Scientist: This nanobody is designed against sdz-33, an F-box associated domain-containing protein from Caenorhabditis elegans.

Target: MATVPFPILCLPDFVLQKSLKLMGVVEHLCLSILSKNIKQLIATLKGYPKCFSFKFVPFTSLTVVGERFKHFSFRFDIDESSQNANLRSYTDEGTYITLTVPGFTVKHWIEHVAYVLCRNNSIKLVLWEPNIDEVYEIVKDMRTVEVVIVSSEIQSCHLLKLFPSLRYLGVYKAPISAQILTYNLLHLEVKTKVTLNDILISNCSNFSISGNDVSDKELNFFMRSWIKGSNPRLTKFYIRNSLRVRDPYLETVLFQNIDYIETHKKIYWRTFEISRPDGTKADVMWDPLYNSYFNMTVQH

Starting design: QVQLVESGGGLVQPGGSLRLSCAASGFTFSSSAMTWVRQAPGKGPEWIAVIASIRATMNVDSTKGRFTISRDNAKNTLYLQMTSLKPEDTALYYCAKGYPVIQHYMDNRGPGTQVTVSS

This is the structural model for those sequences.
Amino acid sequence: MATVPFPILCLPDFVLQKSLKLMGVVEHLCLSILSKNIKQLIATLKGYPKCFSFKFVPFTSLTVVGERFKHFSFRFDIDESSQNANLRSYTDEGTYITLTVPGFTVKHWIEHVAYVLCRNNSIKLVLWEPNIDEVYEIVKDMRTVEVVIVSSEIQSCHLLKLFPSLRYLGVYKAPISAQILTYNLLHLEVKTKVTLNDILISNCSNFSISGNDVSDKELNFFMRSWIKGSNPRLTKFYIRNSLRVRDPYLETVLFQNIDYIETHKKIYWRTFEISRPDGTKADVMWDPLYNSYFNMTVQH
Amino acid sequence: QVQLVESGGGLVQPGGSLRLSCAASGFTFSSSAMTWVRQAPGKGPEWIAVIASIRATMNVDSTKGRFTISRDNAKNTLYLQMTSLKPEDTALYYCAKGYPVIQHYMDNRGPGTQVTVSS
Repeated sequence: MATVPFPILCLPDFVLQKSLKLMGVVEHLCLSILSKNIKQLIATLKGYPKCFSFKFVPFTSLTVVGERFKHFSFRFDIDESSQNANLRSYTDEGTYITLTVPGFTVKHWIEHVAYVLCRNNSIKLVLWEPNIDEVYEIVKDMRTVEVVIVSSEIQSCHLLKLFPSLRYLGVYKAPISAQILTYNLLHLEVKTKVTLNDILISNCSNFSISGNDVSDKELNFFMRSWIKGSNPRLTKFYIRNSLRVRDPYLETVLFQNIDYIETHKKIYWRTFEISRPDGTKADVMWDPLYNSYFNMTVQH
Repeated sequence: QVQLVESGGGLVQPGGSLRLSCAASGFTFSSSAMTWVRQAPGKGPEWIAVIASIRATMNVDSTKGRFTISRDNAKNTLYLQMTSLKPEDTALYYCAKGYPVIQHYMDNRGPGTQVTVSS
């Protein structure tokens, strides 16, 4: 069915809309700056997953993730006196292009990209060594849903004050702070060192940890604490270990002093169930061969 | 009927500059996107720059920021300022009405102006 806003363009808009659906992210961005009509048509398509990474060091850039996990990176050429910015991009066919809109700053570009490619002006920020105040000024009028920070340090109190409705936070390099651990996040993803105590004090609903060596003895202590009522908001706890070969978790160590039921047994994976005294149950599983993951999911 | 006439080409040494012009008539210039295209001997056409009616531009970065597209709507004229010219820029340059990629911009083009860069 054709939803054409322009009488004279019924056929061209309909044909253009079909052609636009066959194009990728870079083509959509390029075309969106050339005509207000094309900008609006692309914004209505809403067909692309959106993941932005925004980086200040060594240069300001934007990366958009399109279909089939293709990454499209744009470098900002910023005129320091006017703050006007051009975008430069490398196409998959080996051609560099420069996009220029008179008067556009980095903020105008981020807003434009979000409007054209993102649903409901919502974005995911992946921030490499950011100046948090500058990032806030760029995105304060946007509905930011996820933030991942890749930085050697984070001023946790300041971050949480600027983004008080933050629901998803990833911390990839900086030491994790108690302020972040105890915050009411829906998702916390950590790729930096965490201790057993950090896990026990966490208040997020979904906790994902990578790049840590958490032992089966430590997981046993965590599960015994959970059975006694720790981590009351937790619904999913996930550890992704490196792919290096190491000793698998031992069932006898993991479940020492824990009543459990094996709910599924195969050569490739096993699933167990543990319970709190109030009847709340959780499913536990791990990689039996290489210890590449451990998962506990609370049933509800 | 759409008429586009290019001018300003010529012979220039490497590192030199040229300003190409395209005089337009027979359509509402100020509301149309305009494209510069070049075609080197034995090669297919290559669009190099686009300017929208709202003056937003898109450049193929093979020119590495050396070429600037502009327009004067009062004079119905499209321009291409070329600097730091290289032998690889030798081509027939022509202007076209429309957007590359999504329109038949090659259907409404001028005869072109030759740019030759040689030492």

How does it sit?

Colleague: It has no reliable placement on the target. All structures and outcomes here are model predictions, plausible but untested. Numbering is sequential along each chain, not by an antibody scheme.

Scientist: Take A33M in the binder's CDR1 with A52I and N59I in CDR2, none with established contacts. Does this mutant lose predicted affinity?

Colleague: Yes, predicted affinity is lost. It too is unplaced, so contacts cannot explain why.

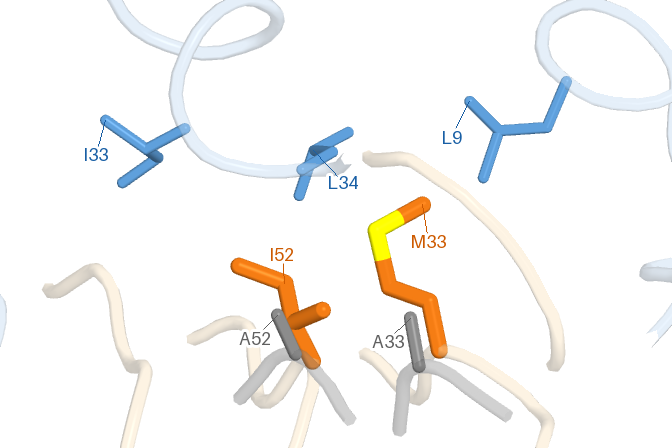
A52I and A33M with target L9, I33 and L34, showing old side chains gray, new ones orange and target residues blue. Only one of the repeated predictions is pictured each time, with dashes for its possible hydrogen bonds; a bond that most other predictions lack is treated as absent in the text.

Scientist: Would A33M with CDR2's M58W bind better or worse than the unplaced start?

Colleague: Worse; modelled binding drops, again without a dependable pose to interpret. The start remains the parent sequence.

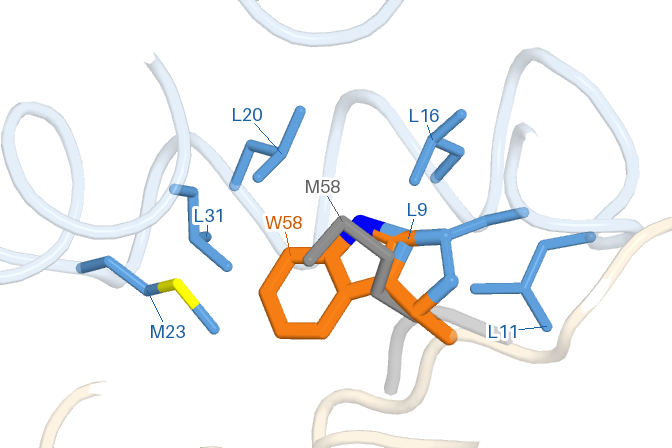
M58W with target L9, L11, L16, L20, M23 and L31, the old binder overlaid on the new pose.

Scientist: Do A33I, A56S in CDR2 and I102F in CDR3 help or hurt?

Colleague: They help, and a defined pose emerges. Binder I33 rests against target L9 and L34, and binder F102 against target L31. Binder S56 touches target I33 and V101 and hydrogen-bonds to that isoleucine's backbone. Hydrophobic packing plus a polar anchor probably settles the binder, though no mutation earns the credit alone. This becomes the parent sequence.

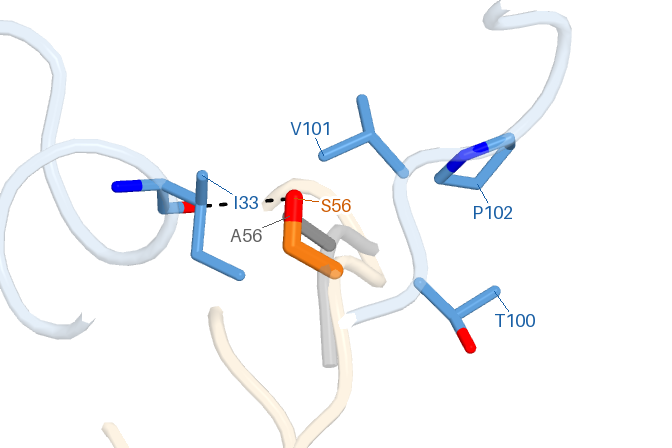
A56S with target I33, T100, V101 and P102.

Scientist: Binder R55 in CDR2 only grazes target T100 and P102. Does R55L lose affinity?

Colleague: Yes, predicted affinity falls sharply and the placement becomes uncertain. Such faint contacts don't explain so large a loss.

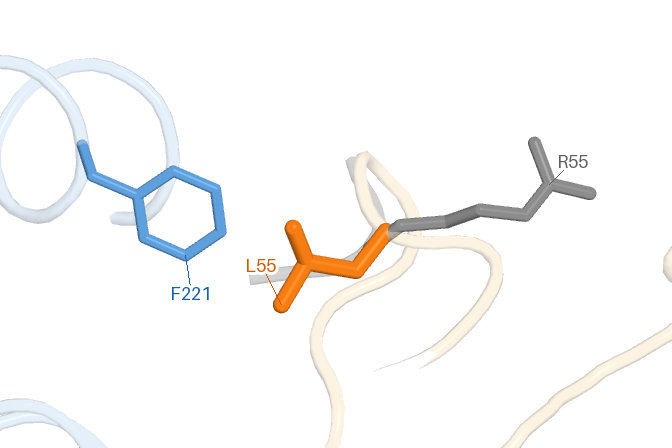
R55L with target F221, the old binder overlaid on the new pose.

Scientist: Consider S56A, F102I and Y105E. The serine bonds to target I33, the phenylalanine meets target L31, and the CDR3 tyrosine has no lasting contact. Better or worse?

Colleague: Far worse in the prediction, with no settled pose. Removing the hydroxyl and the phenylalanine ring may undo useful contacts, but the added charge could also contribute.

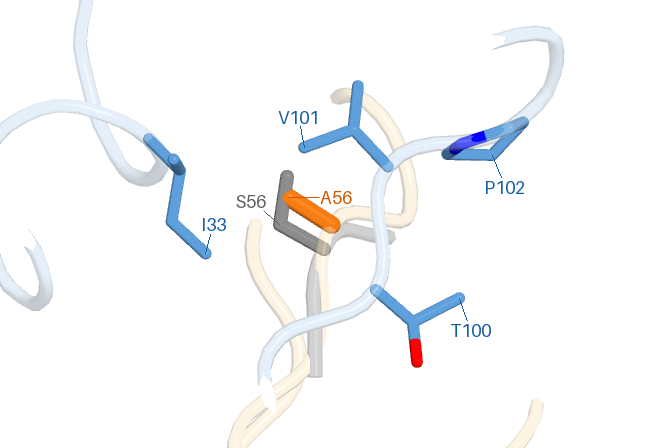
S56A with target I33, T100, V101 and P102.

Scientist: In CDR2, A52 lies against target L34, while I54 brushes target I33 and P102. Do A52S and I54G help or hurt?

Colleague: They help predicted binding, and both join the parent sequence. Binder S52 keeps the L34 contact, and G54 skims target P102. The pose shifts: binder F102 reaches target F6, while binder D61 loses a salt bridge to target R88. Glycine may let the loop settle more comfortably, though its effect isn't separated from serine's.

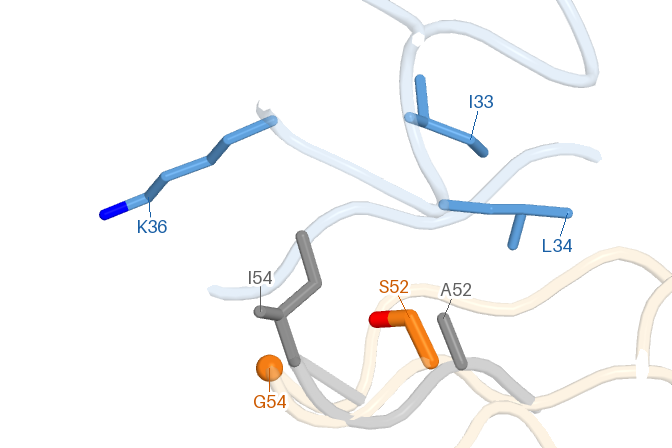
A52S and I54G with target I33, L34 and K36.

Scientist: Does S52L, at that same contact with target L34, lose affinity?

Colleague: Yes, much of the predicted affinity goes, along with any clear pose. Leucine against leucine sounds attractive, but there is probably room only for a small side chain.

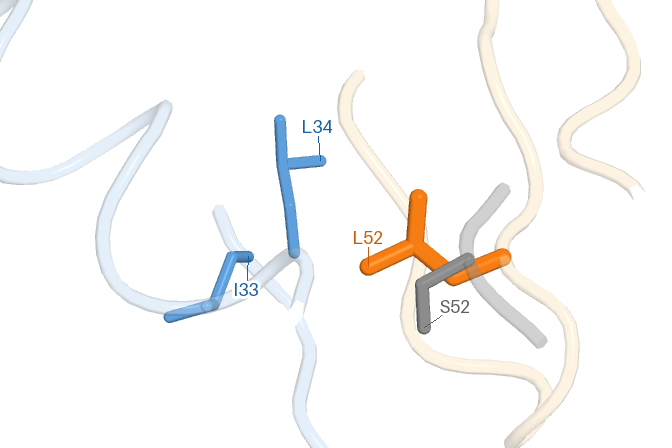
S52L with target I33 and L34.

Scientist: I'm weighing M58R, N59T, A96L and H104F together. Binder M58 contacts target C30, L34 and L99, and N59 pairs backbones with target T98. In CDR3, A96 has no steady partner and H104 meets target F6. Better or worse?

Colleague: Much worse; computed binding drops and the mutant cannot be placed reliably. Putting arginine's charge into a hydrophobic patch is one plausible cause.

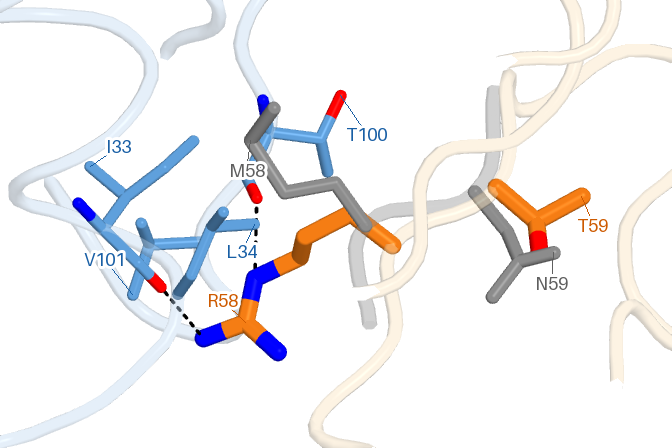
M58R and N59T with target I33, L34, T100 and V101, the old binder overlaid on the new pose.

Scientist: Binder S52 and M58 both touch target L34, and R55 skims target T100 and P102. Do S52M, R55W and M58L help or hurt?

Colleague: They hurt badly in the prediction, leaving no trustworthy pose. Crowding at binder position 52 would fit the S52L result, although the other mutations may matter too.

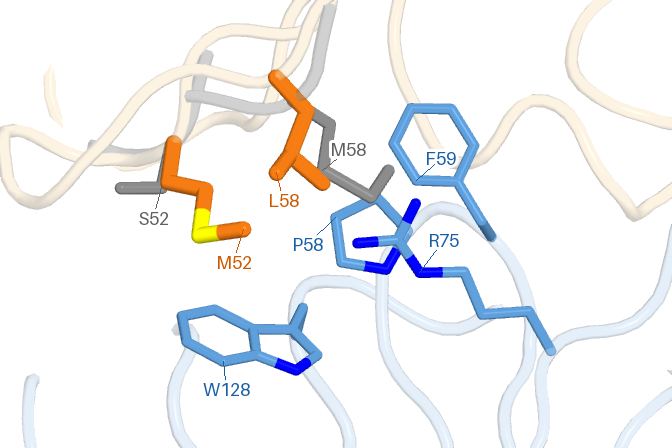
M58L and S52M with target P58, F59, R75 and W128, the old binder overlaid on the new pose.

Scientist: S52F and S56V replace the serines beside target L34 and I33. Y99F accompanies them, changing a CDR3 tyrosine that contacts target I8, L9, L31, L34 and I38. Does this mutant lose affinity?

Colleague: Yes, the expected loss is large, and the pose is unresolved. Likely suspects are bulk at binder position 52 and valine's lack of a hydroxyl at 56. Y99F cannot be judged separately.

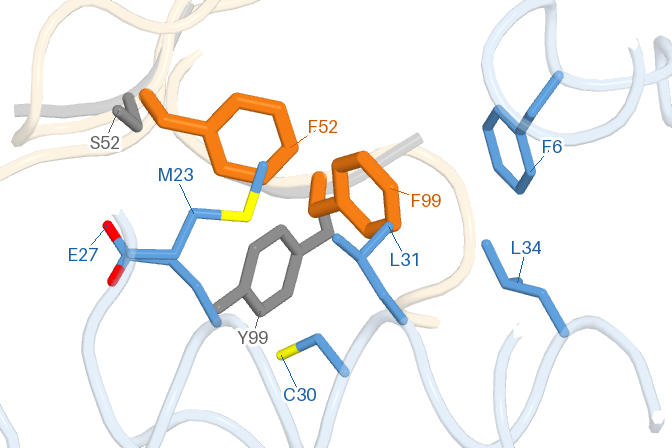
Y99F and S52F with target F6, M23, E27, C30, L31 and L34, the old binder overlaid on the new pose.

Scientist: What about R55D, M58V, N59R and V101Y? Binder R55 is peripheral, M58 sits on target C30, L34 and L99, and N59 bonds to target T98. CDR3's V101 grazes target V4, M23 and L31. Better or worse?

Colleague: Better; predicted binding improves, making this the parent sequence. Binder V58 nestles among target C30, I33, L34 and I97. Binder R59 keeps the backbone bond and also packs against target T98. Binder Y101 meets target E27, and D55 brushes target P102. The pose shifts, restoring binder D61's salt bridge to target R88 and taking binder F102 off target F6. Compact valine may fit well between the target's helix and strand, but the gain belongs to the whole set.

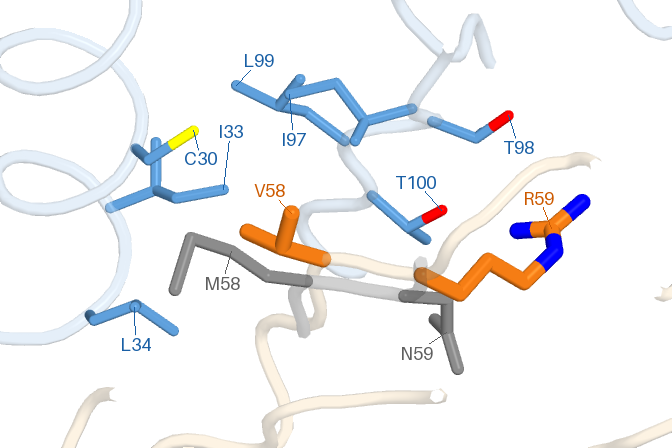
M58V and N59R with target C30, I33, L34 and I97 through T100.

Scientist: Binder Y101 now leans on target E27, while Y105 has no stable contact. Do Y101N and Y105V help or hurt?

Colleague: Neither; the prediction is about the same, so the parent sequence stays. Neither new residue holds a contact, though binder Y99 picks up target I38. Both replaced tyrosines appear dispensable.

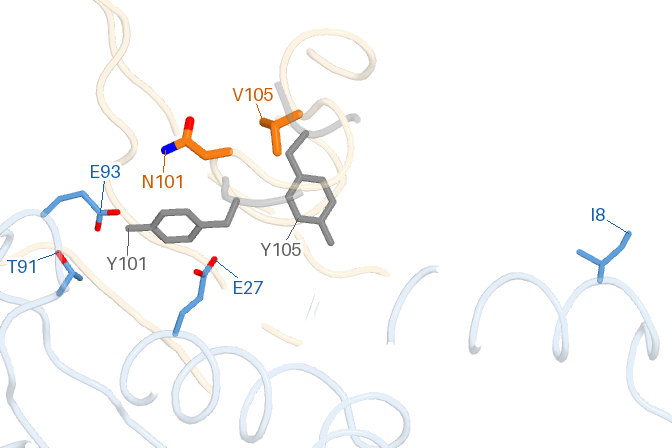
Y101N and Y105V with target I8, E27, T91 and E93.

Scientist: Pair Y101N with V58A, trimming the valine that touches target C30, I33, L34 and I97. Does that lose affinity?

Colleague: No, predicted affinity is preserved, and the parent sequence is unchanged. Binder A58 only skims target C30, I97, T98 and L99, and N101 brushes target M23. Binder D61 trades its salt bridge for a hydrogen bond to target T98, while binder Y99 and F102 gain target I38 and S19, respectively. Those adjustments may offset the lost packing.

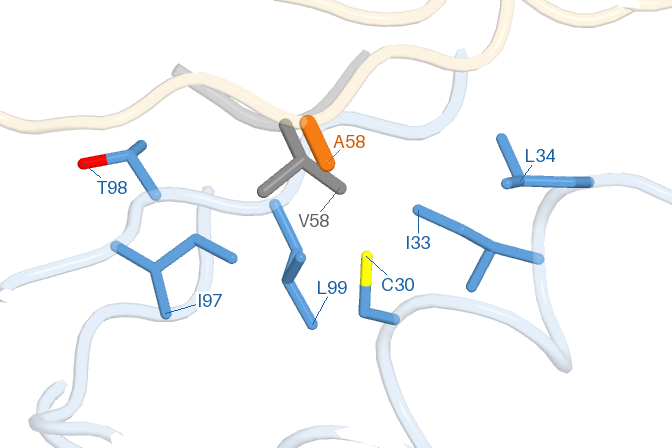
V58A with target C30, I33, L34, I97, T98 and L99.

Scientist: Suppose I order I33M, S52M and Y105V together. Binder I33 and S52 both contact target L34, and Y105 has no steady partner. Better or worse?

Colleague: Far worse; modelled binding drops and no convincing pose remains. Every mutant with a bulky residue at binder position 52 fares poorly, which suggests crowding, though I33M may add to it.

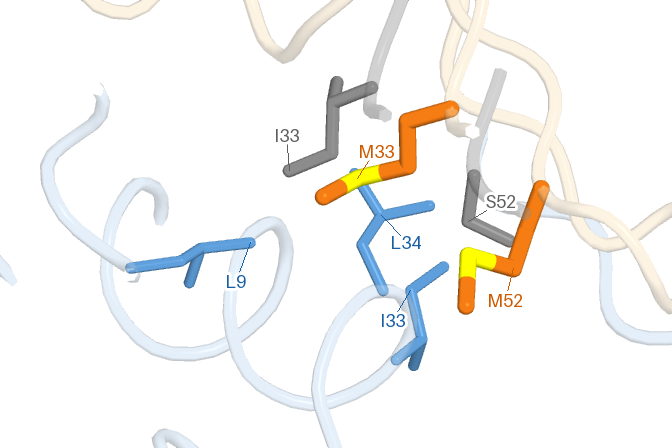
I33M and S52M with target L9, I33 and L34.

Scientist: Which design comes out best?

Colleague: The one carrying A33I, A52S, I54G, R55D, A56S, M58V, N59R, V101Y and I102F. Its predicted binding is far better than the start's, with moderate confidence in the interface.

Final design: QVQLVESGGGLVQPGGSLRLSCAASGFTFSSSIMTWVRQAPGKGPEWIAVISSGDSTVRVDSTKGRFTISRDNAKNTLYLQMTSLKPEDTALYYCAKGYPYFQHYMDNRGPGTQVTVSS

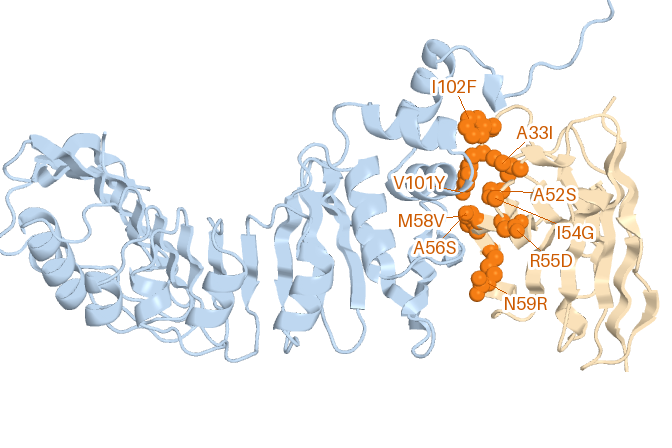
The final complex, with the target pale blue, the binder pale orange and side chains that differ from the start as orange spheres.

Scientist: So what does this target want from a binder?

Colleague: The predictions favor covering its hydrophobic helix while pairing with its neighboring strand. Binder I33, V50, S52, V58 and Y99 gather around target L34. Binder T57, R59 and D61 form backbone hydrogen bonds with target T100, Y96 and T98, with R59 in the middle on T98, and framework W47 and V60 pack against target I97 and T95.

On the binder, they favor a small residue at 52, a serine at 56 to reach the target's backbone, and hydrophobic packing from isoleucine at 33 and tyrosine at 99. Valine or alanine suits 58. The tyrosines at 101 and 105 and the D61 salt bridge seem optional. Avoid bulk at 52 and leucine at 55, the two warnings backed by single mutations; the other preferences are inferred from contacts and combined changes.